Researcher: The target is a DNA-binding MarR family transcriptional regulator from Bacillota.

Target sequence: MNSSQAILLSHIYQSIEEHIEINRKYLEKTMALSGPSVTNLLNGLEKSGFITRSSNPDDGRNLRIDLTAKAKQFLSERSDAFSKSEELITQGMSDAEKAMFASLLTRAFENVEKQPPK

Starting binder sequence: LPKSVEREVDSILRQGSAALKVDQEAIARIKEEAKRTGDMAKGAREANRVTRRIIKQAPFFLYVAGQVVLNYLN

Co-folded model of the target and the binder:
């Protein structure tokens, strides 16, 4: 499983935990990926046994993605520990403080992105 | 570092920046919608959900980028 697949899988897991209905447009928008990129990553994740996709007679509108036991085990060993650390880090922060923290994280990424590859 | 490793790290961080910007723009739109409709409680709830997503995702992007470098060095 490559880095791009791991990032998408973690996002799917988080979205399911938040009870968000996942469709291809949602993934494209929230992960800033093109349609072909989402398709390729989902195909790779399915082929590697991390997700299943339901056959749907109306495939153009609905995408049902389920995590396999393999994916849940993989993510549980990594993502749950990481998610618990985030909850501990923000413990005691108000909603306003969390919003500021999220804004600062976003700005930190922008600063790194602006650096050209050496 | 090899060019391929640098490109993979850059790709991860650029995707991270783009995704976090999408989420920040979504928060701004949620707040504007709440002002327009007057439903401030719904707006706060939705904005907080997106804020939590940013806080969870940003460190994971950094973690994945770091793993790319560590895998090369090992």
């Amino acid at each position: 499983m490559n880095s791009s697949q791991a990032i998408l899988l973690s996002h799917i897991y988080q979205s399911i935990e938040e009870h968000i209905e996942i469709n291809r447009k949602y993934l494209e928008k929230t992960m800033a990926l093109s349609g072909p990129s989402v398709t390729n990553l989902l195909n790779g994740l399915e082929k590697s046994g991390f997700i299943t996709r339901s056959s749907n007679p109306d495939d153009g509108r609905n995408l049902r993605i389920d995590l396999t036991a393999k994916a849940k085990q993989f993510l549980s060993e990594r993502s749950d520990a990481f998610s618990k650390s985030e909850e501990l880090i923000t413990q005691g922060m108000s909603d306003a403080e969390k919003a500021m923290f999220a804004s600062l994280l976003t700005r930190a990424f922008e600063n790194v992105e602006k650096q050209p590859p050496k | 570092l090899p060019k391929s490793v640098e490109r993979e790290v850059d790709s991860i961080l650029r995707q991270g920046s783009a995704a976090l910007k999408v989420d920040q723009e979504a928060i701004a739109r949620i707040k504007e919608e709440a002002k327009r409709t007057g439903d401030m409680a719904k707006g706060a709830r939705e904005a907080n959900r997106v804020t939590r997503r940013i806080i969870k995702q940003a460190p994971f992007f950094l973690y994945v980028a770091g793993q790319v470098v560590l895998n090369y060095l090992n």

Modeller: All structures and outcomes here come from comparing computed predictions, and none is measured.

Researcher: Does L20I/R49S in the binder favour binding or disfavour it?

Modeller: Disfavours it, by prediction, so the starting design remains the current lead. L20, in the first helix, lies against target T106 and F109, while R49, in the second, only grazes target E18. The variant has no reliable placement. Isoleucine branches nearer the backbone and may fit poorly, but the two effects cannot be separated.

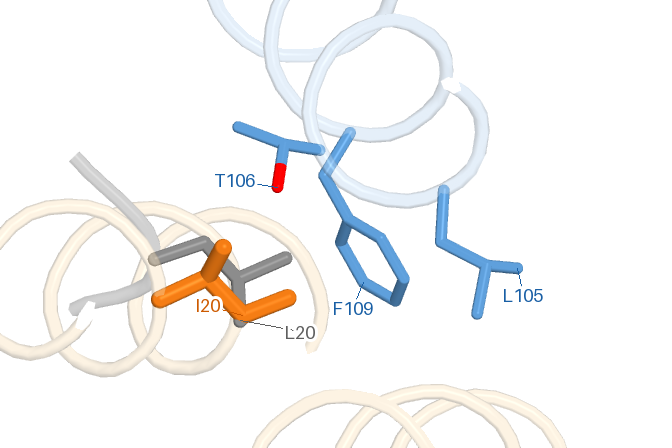
L20I beside target L105, T106 and F109, with the old side chain gray, the new one orange and target residues blue. Each close-up shows one of several predicted models, with close polar atoms joined by dashes; the text counts only contacts that most of the models share.

Researcher: Will the target be bound less tightly after R52Y/L62I?

Modeller: Yes, less tightly, the prediction says. R52 has no lasting contact, whereas L62 rests on target F109. Reshaping that leucine could spoil the fit, though the variant's position is too uncertain to tell.

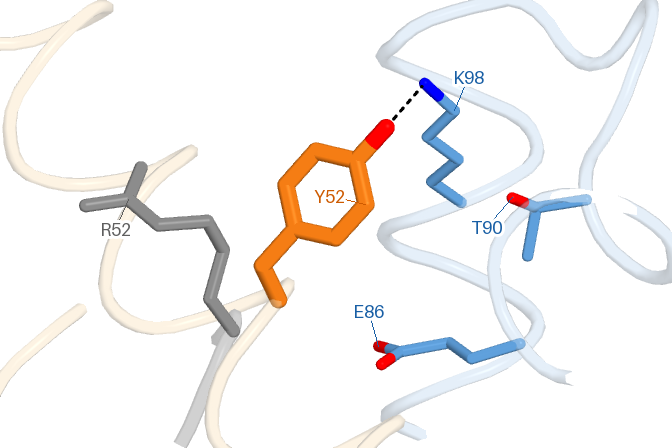
R52Y with target E86, T90 and K98.

Researcher: Tell me plainly whether L13S/K56R helps or harms binding.

Modeller: It is predicted to harm it, leaving no dependable pose. L13 covers target F109 and V112, and K56 leans on target E86. Arginine keeps the charge, while small, polar serine gives up hydrophobic surface, so I suspect L13S.

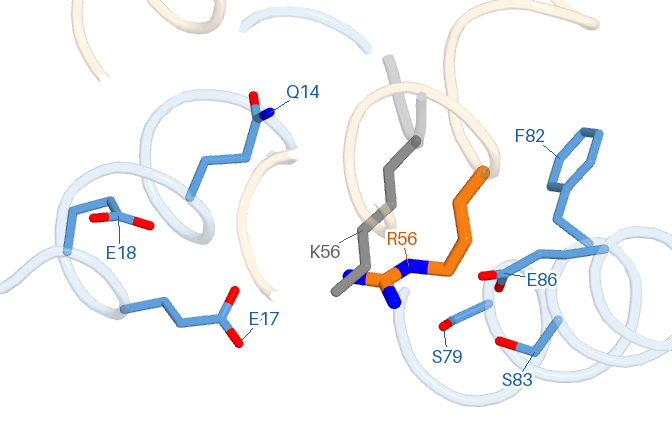
K56R with target residues including F82, S83 and E86.

Researcher: Is D10F/I55R favourable or unfavourable?

Modeller: Unfavourable in the prediction, with the binder's placement unresolved. D10 has no regular partner, but I55 nestles among target E86, T90, K98, F101 and A102. Burying a long, charged arginine there would probably be costly.

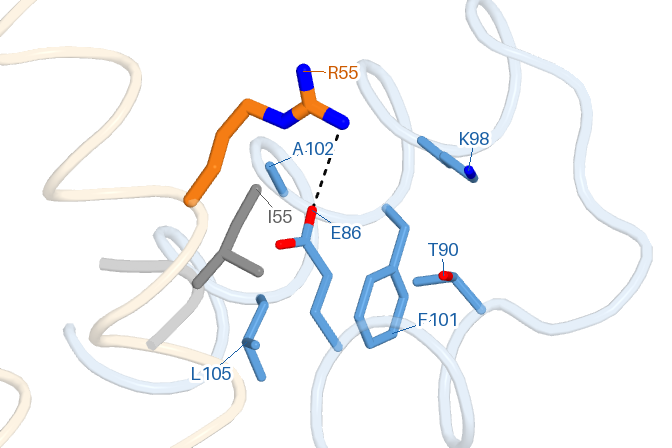
I55R among target E86, T90, K98, F101, A102 and L105.

Researcher: Does the hold loosen with D10W/I54D?

Modeller: Yes, the computed hold is looser. I54 meets target A102, and aspartate would put a charge against that methyl group. Tryptophan also adds bulk where D10 had no stable contact. With no trustworthy pose, either could be responsible.

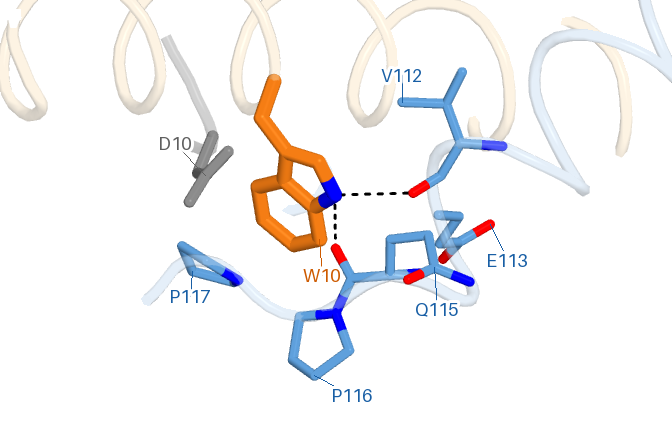
D10W near target V112, E113, Q115, P116 and P117.

Researcher: Is Q15M/K56R a help or a harm?

Modeller: A predicted help, and it becomes the current lead. Q15 touched only target L33, whereas M15 reaches S4, I7, L8, M31 and L33, a largely hydrophobic patch that should suit flexible methionine. R56 keeps target E86 and adds F82 and S83, although binder E8 loses its hydrogen bond to target S3. Both substitutions may contribute. K56R's presence here also strengthens the suspicion against L13S.

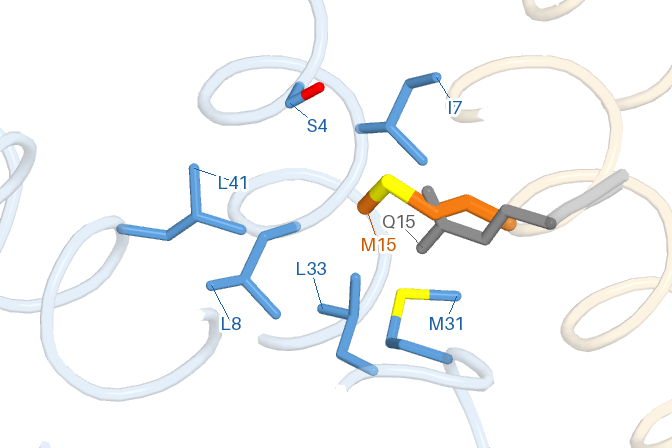
Q15M among target S4, I7, L8, M31, L33 and L41.

Researcher: Does R7D/K21Y work for binding or against it?

Modeller: Against it, as modelled. K21 touches target E110 and forms a salt bridge with E113, and uncharged tyrosine keeps neither. Binder position 7 has no persistent contact before or after, so the lost charge pair is the likelier cause.

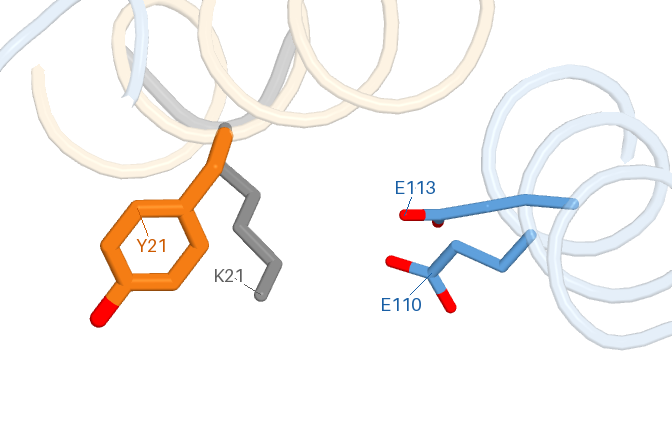
K21Y beside target E110 and E113.

Researcher: Will binding be weaker after E6N/K21E/F61V?

Modeller: Yes, it is expected to be much weaker, and no convincing pose emerges. E6 merely brushes target K118. But E21 would face the acidic target E110 and E113, and valine lacks the ring that F61 lays against target I7 and F109. Repulsion and lost packing could both count.

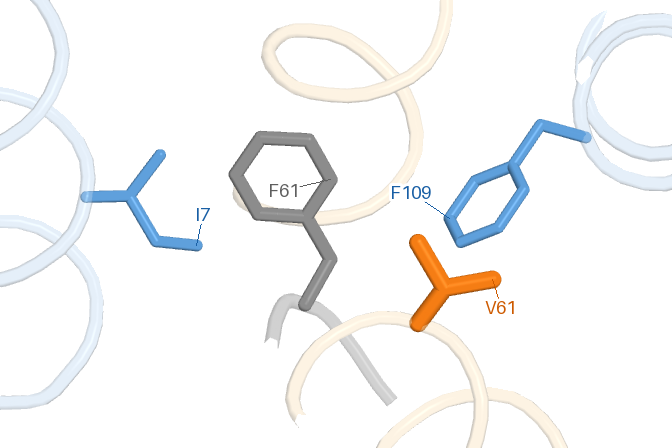
F61V near target I7 and F109, with the variant laid onto the earlier design's pose.

Researcher: Plainly, does D10V/N48H help or harm?

Modeller: It harms predicted binding. N48 hydrogen-bonds to target D95, and histidine's rigid ring may not reproduce that geometry. D10 only skims target K118. The variant cannot be placed reliably, so the cause stays open.

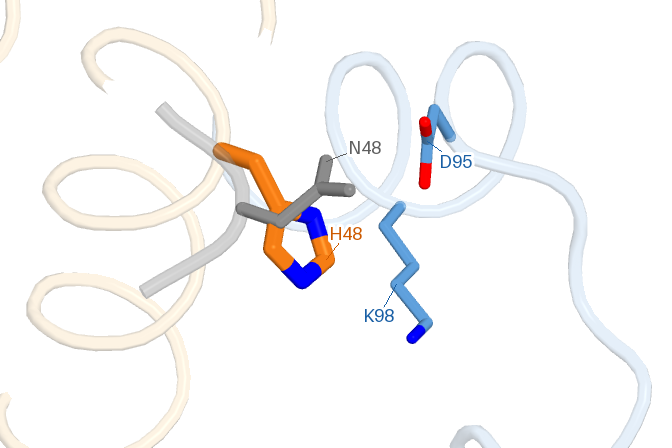
N48H beside target D95 and K98.

Researcher: Does R49Y/L62M/Y63E favour binding or disfavour it?

Modeller: Neither, it seems from the prediction, so the current lead stays. Y49 drops the salt bridge R49 makes with target E18, while E63 trades tyrosine's contact with target F82 for a salt bridge with R78. M62 still meets target F109. The gains and losses may cancel.

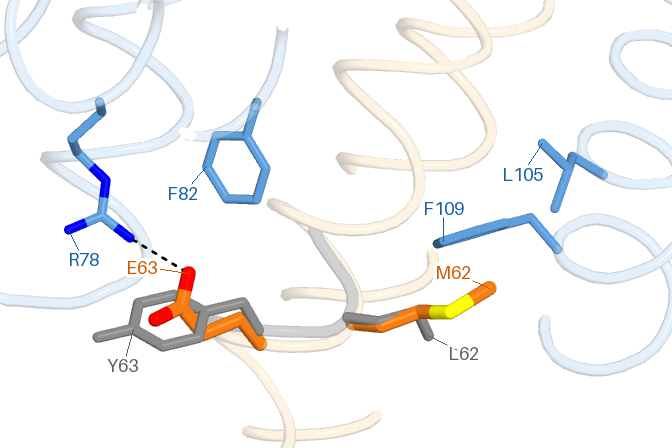
L62M and Y63E with target R78, F82, L105 and F109.

Researcher: Will the target be held less tightly after S11T/Q57Y?

Modeller: No, more tightly by prediction, and this is now the current lead. Threonine's extra methyl group turns a glancing contact with target S4 into a firmer one. Y57 gives up glutamine's hydrogen bond to target Q14 and settles against F109, a plausible aromatic partner. Binder L1 also picks up target P117 and K118, so the credit cannot be assigned to one change.

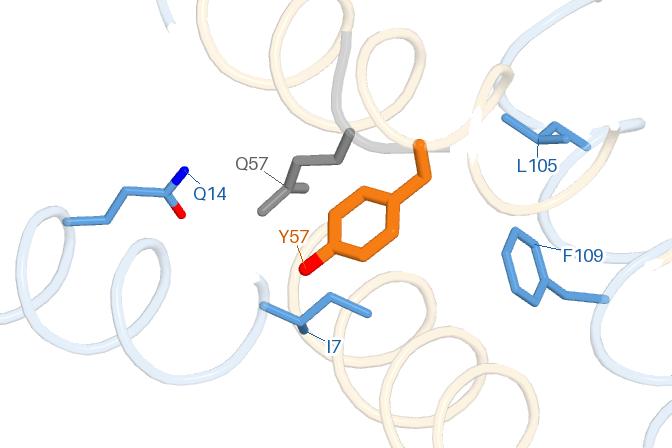
Q57Y with target I7, Q14, L105 and F109.

Researcher: Tell me whether L1V/G16R helps or harms.

Modeller: Harms, in the computed comparison. Shorter V1 loses the contacts L1 has with target P117 and K118, including a backbone hydrogen bond. R16 reaches target I7 and F109, which glycine scarcely approached, but its charge may be unwelcome among those hydrophobic side chains.

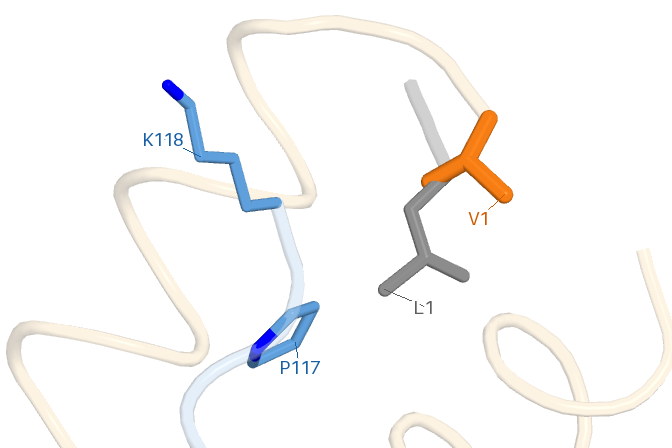
L1V beside target P117 and K118.

Researcher: Which way does R52Q/R56I move binding?

Modeller: The prediction falls sharply. Q52 still touches target E86, as R52 does in the current lead. I56 retains target F82 but loses S83 and the salt bridge with E86, and binder L1 and E6 let go of target K118. Removing two positive charges beside E86 is a plausible cause.

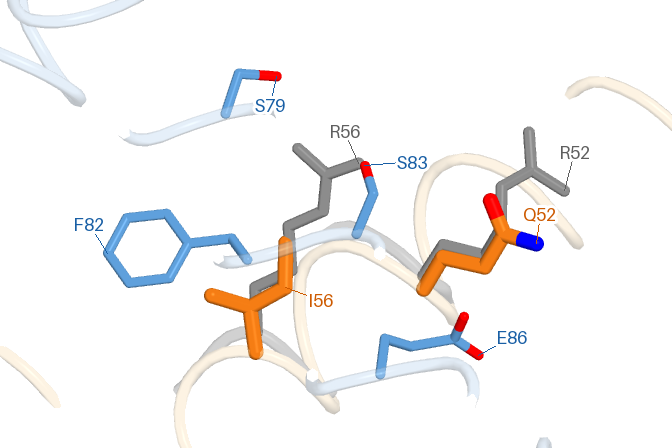
R56I and R52Q with target S79, F82, S83 and E86.

Researcher: Is the grip weaker after E6D/F60T/V68E?

Modeller: Yes, far weaker as modelled, with no credible placement. F60 spans target I7 and F82, which threonine is probably too small to do. V68E puts a charge where valine meets target P117, and E6D shortens a side chain touching target K118. Any of these could contribute.

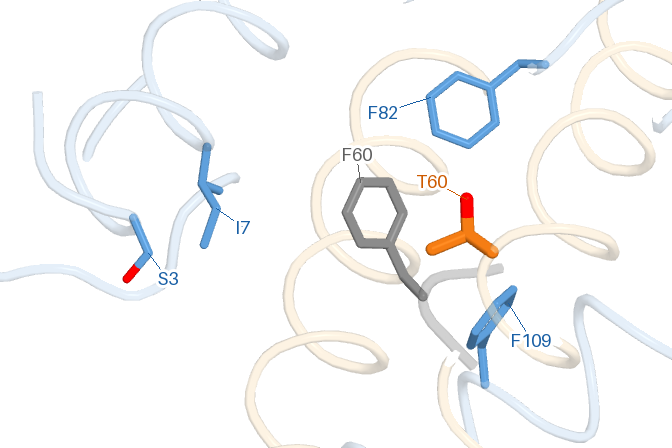
F60T with target S3, I7, F82 and F109.

Researcher: Does D10E/S17I/R53A help binding or hurt it?

Modeller: It hurts predicted binding badly, and the pose becomes uncertain. Isoleucine cannot make the hydrogen bond from S17 to target E113. Alanine cannot replace R53, which touches target Q14 and pairs with E18. D10E looks milder, since D10 hardly reaches target P116, but it is not tested alone.

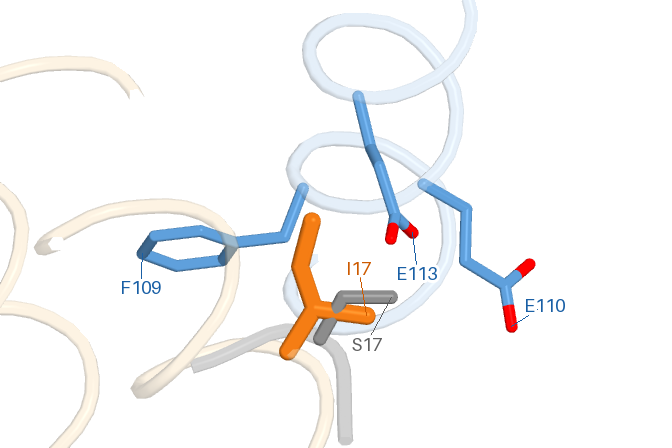
S17I beside target F109, E110 and E113.

Researcher: Is I55T/N71D good or bad for binding?

Modeller: Very bad, by prediction, with no settled pose. Threonine is smaller and more polar than I55, which sits among target T90, K98, F101 and A102. Like the trial with I55R, this suggests a need for hydrophobic bulk. However, aspartate also lacks the amide with which N71 can hydrogen-bond to the backbone of target K118.

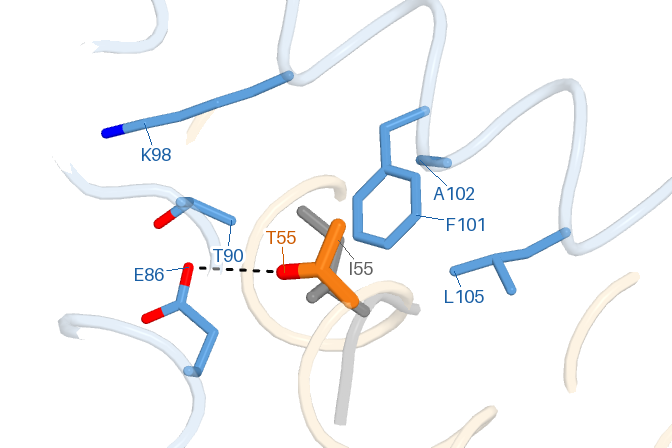
I55T among target E86, T90, K98, F101, A102 and L105.

Researcher: Will the target be bound less tightly after E6S/E8Q/T51N?

Modeller: No, about equally tightly in the prediction, and the current lead is kept. S6 only brushes target P117 and K118, where E6 rested on K118, and Q8 loses the hydrogen bond to target S3. N51 shifts from target K98 to A99 and A102. These positions appear fairly tolerant.

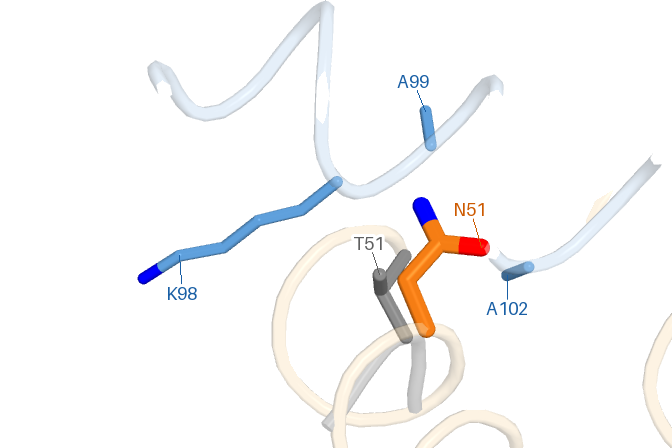
T51N with target K98, A99 and A102.

Researcher: Put plainly, does R53N/F61R help or harm?

Modeller: It does great harm to computed binding. In the current lead, F61 lies among target L105, A108, F109 and V112. R61 keeps F109, meets I7 and hydrogen-bonds to Q14, but leaves the others, probably a poor trade on a hydrophobic surface. N53 reduces the salt bridge with target E18 to a hydrogen bond, and binder L1 comes away from the target's tail.

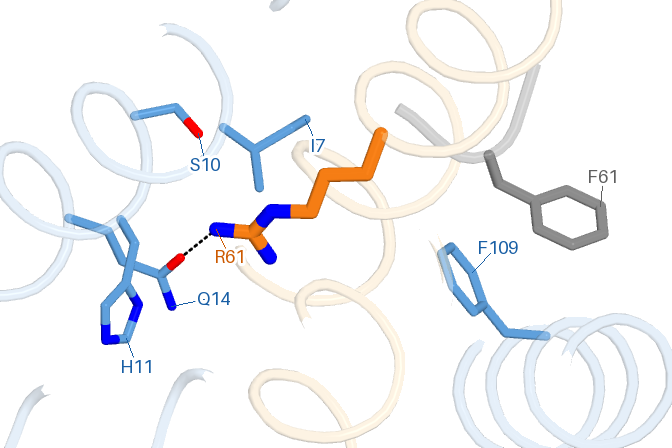
F61R with target I7, S10, H11, Q14 and F109, the old binder laid onto the new pose.

Researcher: Does T11E/N48R/P59L favour binding or disfavour it?

Modeller: Favours it, as predicted, making this the current lead. E11 hydrogen-bonds to target S4, which threonine only rested against. R48 turns the hydrogen bond with target D95 into a salt bridge. P59 touched only target F82, while L59 also reaches S85, E86 and I89, and leucine may steady the second helix better than proline. Binder L1 loses the target's tail here too, so that contact seems dispensable. No substitution is isolated as the cause.

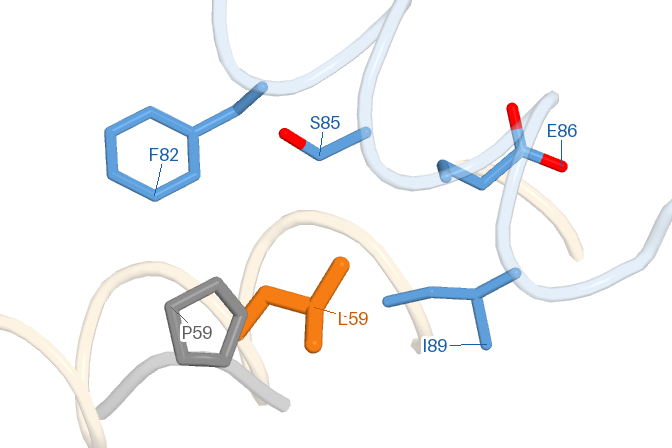
P59L with target F82, S85, E86 and I89.

Researcher: Which design is best overall?

Modeller: That one, carrying S11E/Q15M/N48R/K56R/Q57Y/P59L relative to the start. Its predicted binding is far better, and its interface is modelled with confidence. Y57 now hydrogen-bonds to target H11 and lies against Q14, so its earlier contact with F109 is not a fixed feature.

Final binder sequence: LPKSVEREVDEILRMGSAALKVDQEAIARIKEEAKRTGDMAKGAREARRVTRRIIRYALFFLYVAGQVVLNYLN

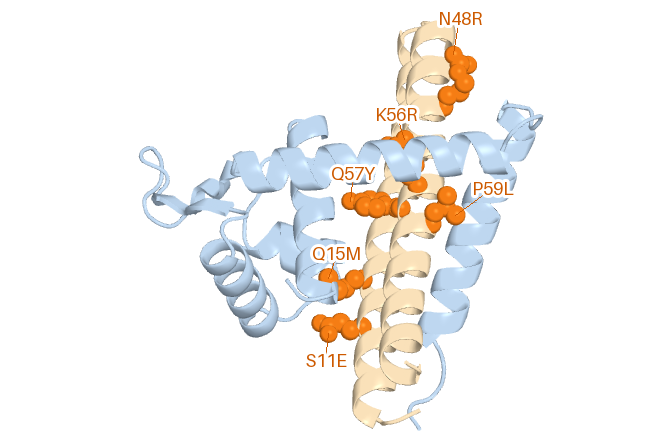
The whole final complex, with the target pale blue, the binder pale orange and side chains that differ from the start as orange spheres.

Researcher: What does this target want from a binder?

Modeller: The predictions favour a broad hydrophobic face across both helices. Binder L13, L20, F61 and L62 gather around target F109, and F60 spans target I7 and F82. I55 sits by target F101 and A102, M15 by M31 and L33, and L59 by F82 and I89.

Around that face, they favour positive side chains opposite the target's acids: binder K21 for E113, R48 for D95, R53 for E18 and R56 for E86. Hydrogen bonds from binder S17 to target E113 and from E11 to target S4 add to these.

They disfavour small polar or charged replacements at binder positions 13, 54, 55, 60 and 61, and the loss of positive charge at 21, 53 or 56. Positions 6, 8, 49, 51 and 63 look more forgiving. Because every trial combines substitutions, each preference is an inference.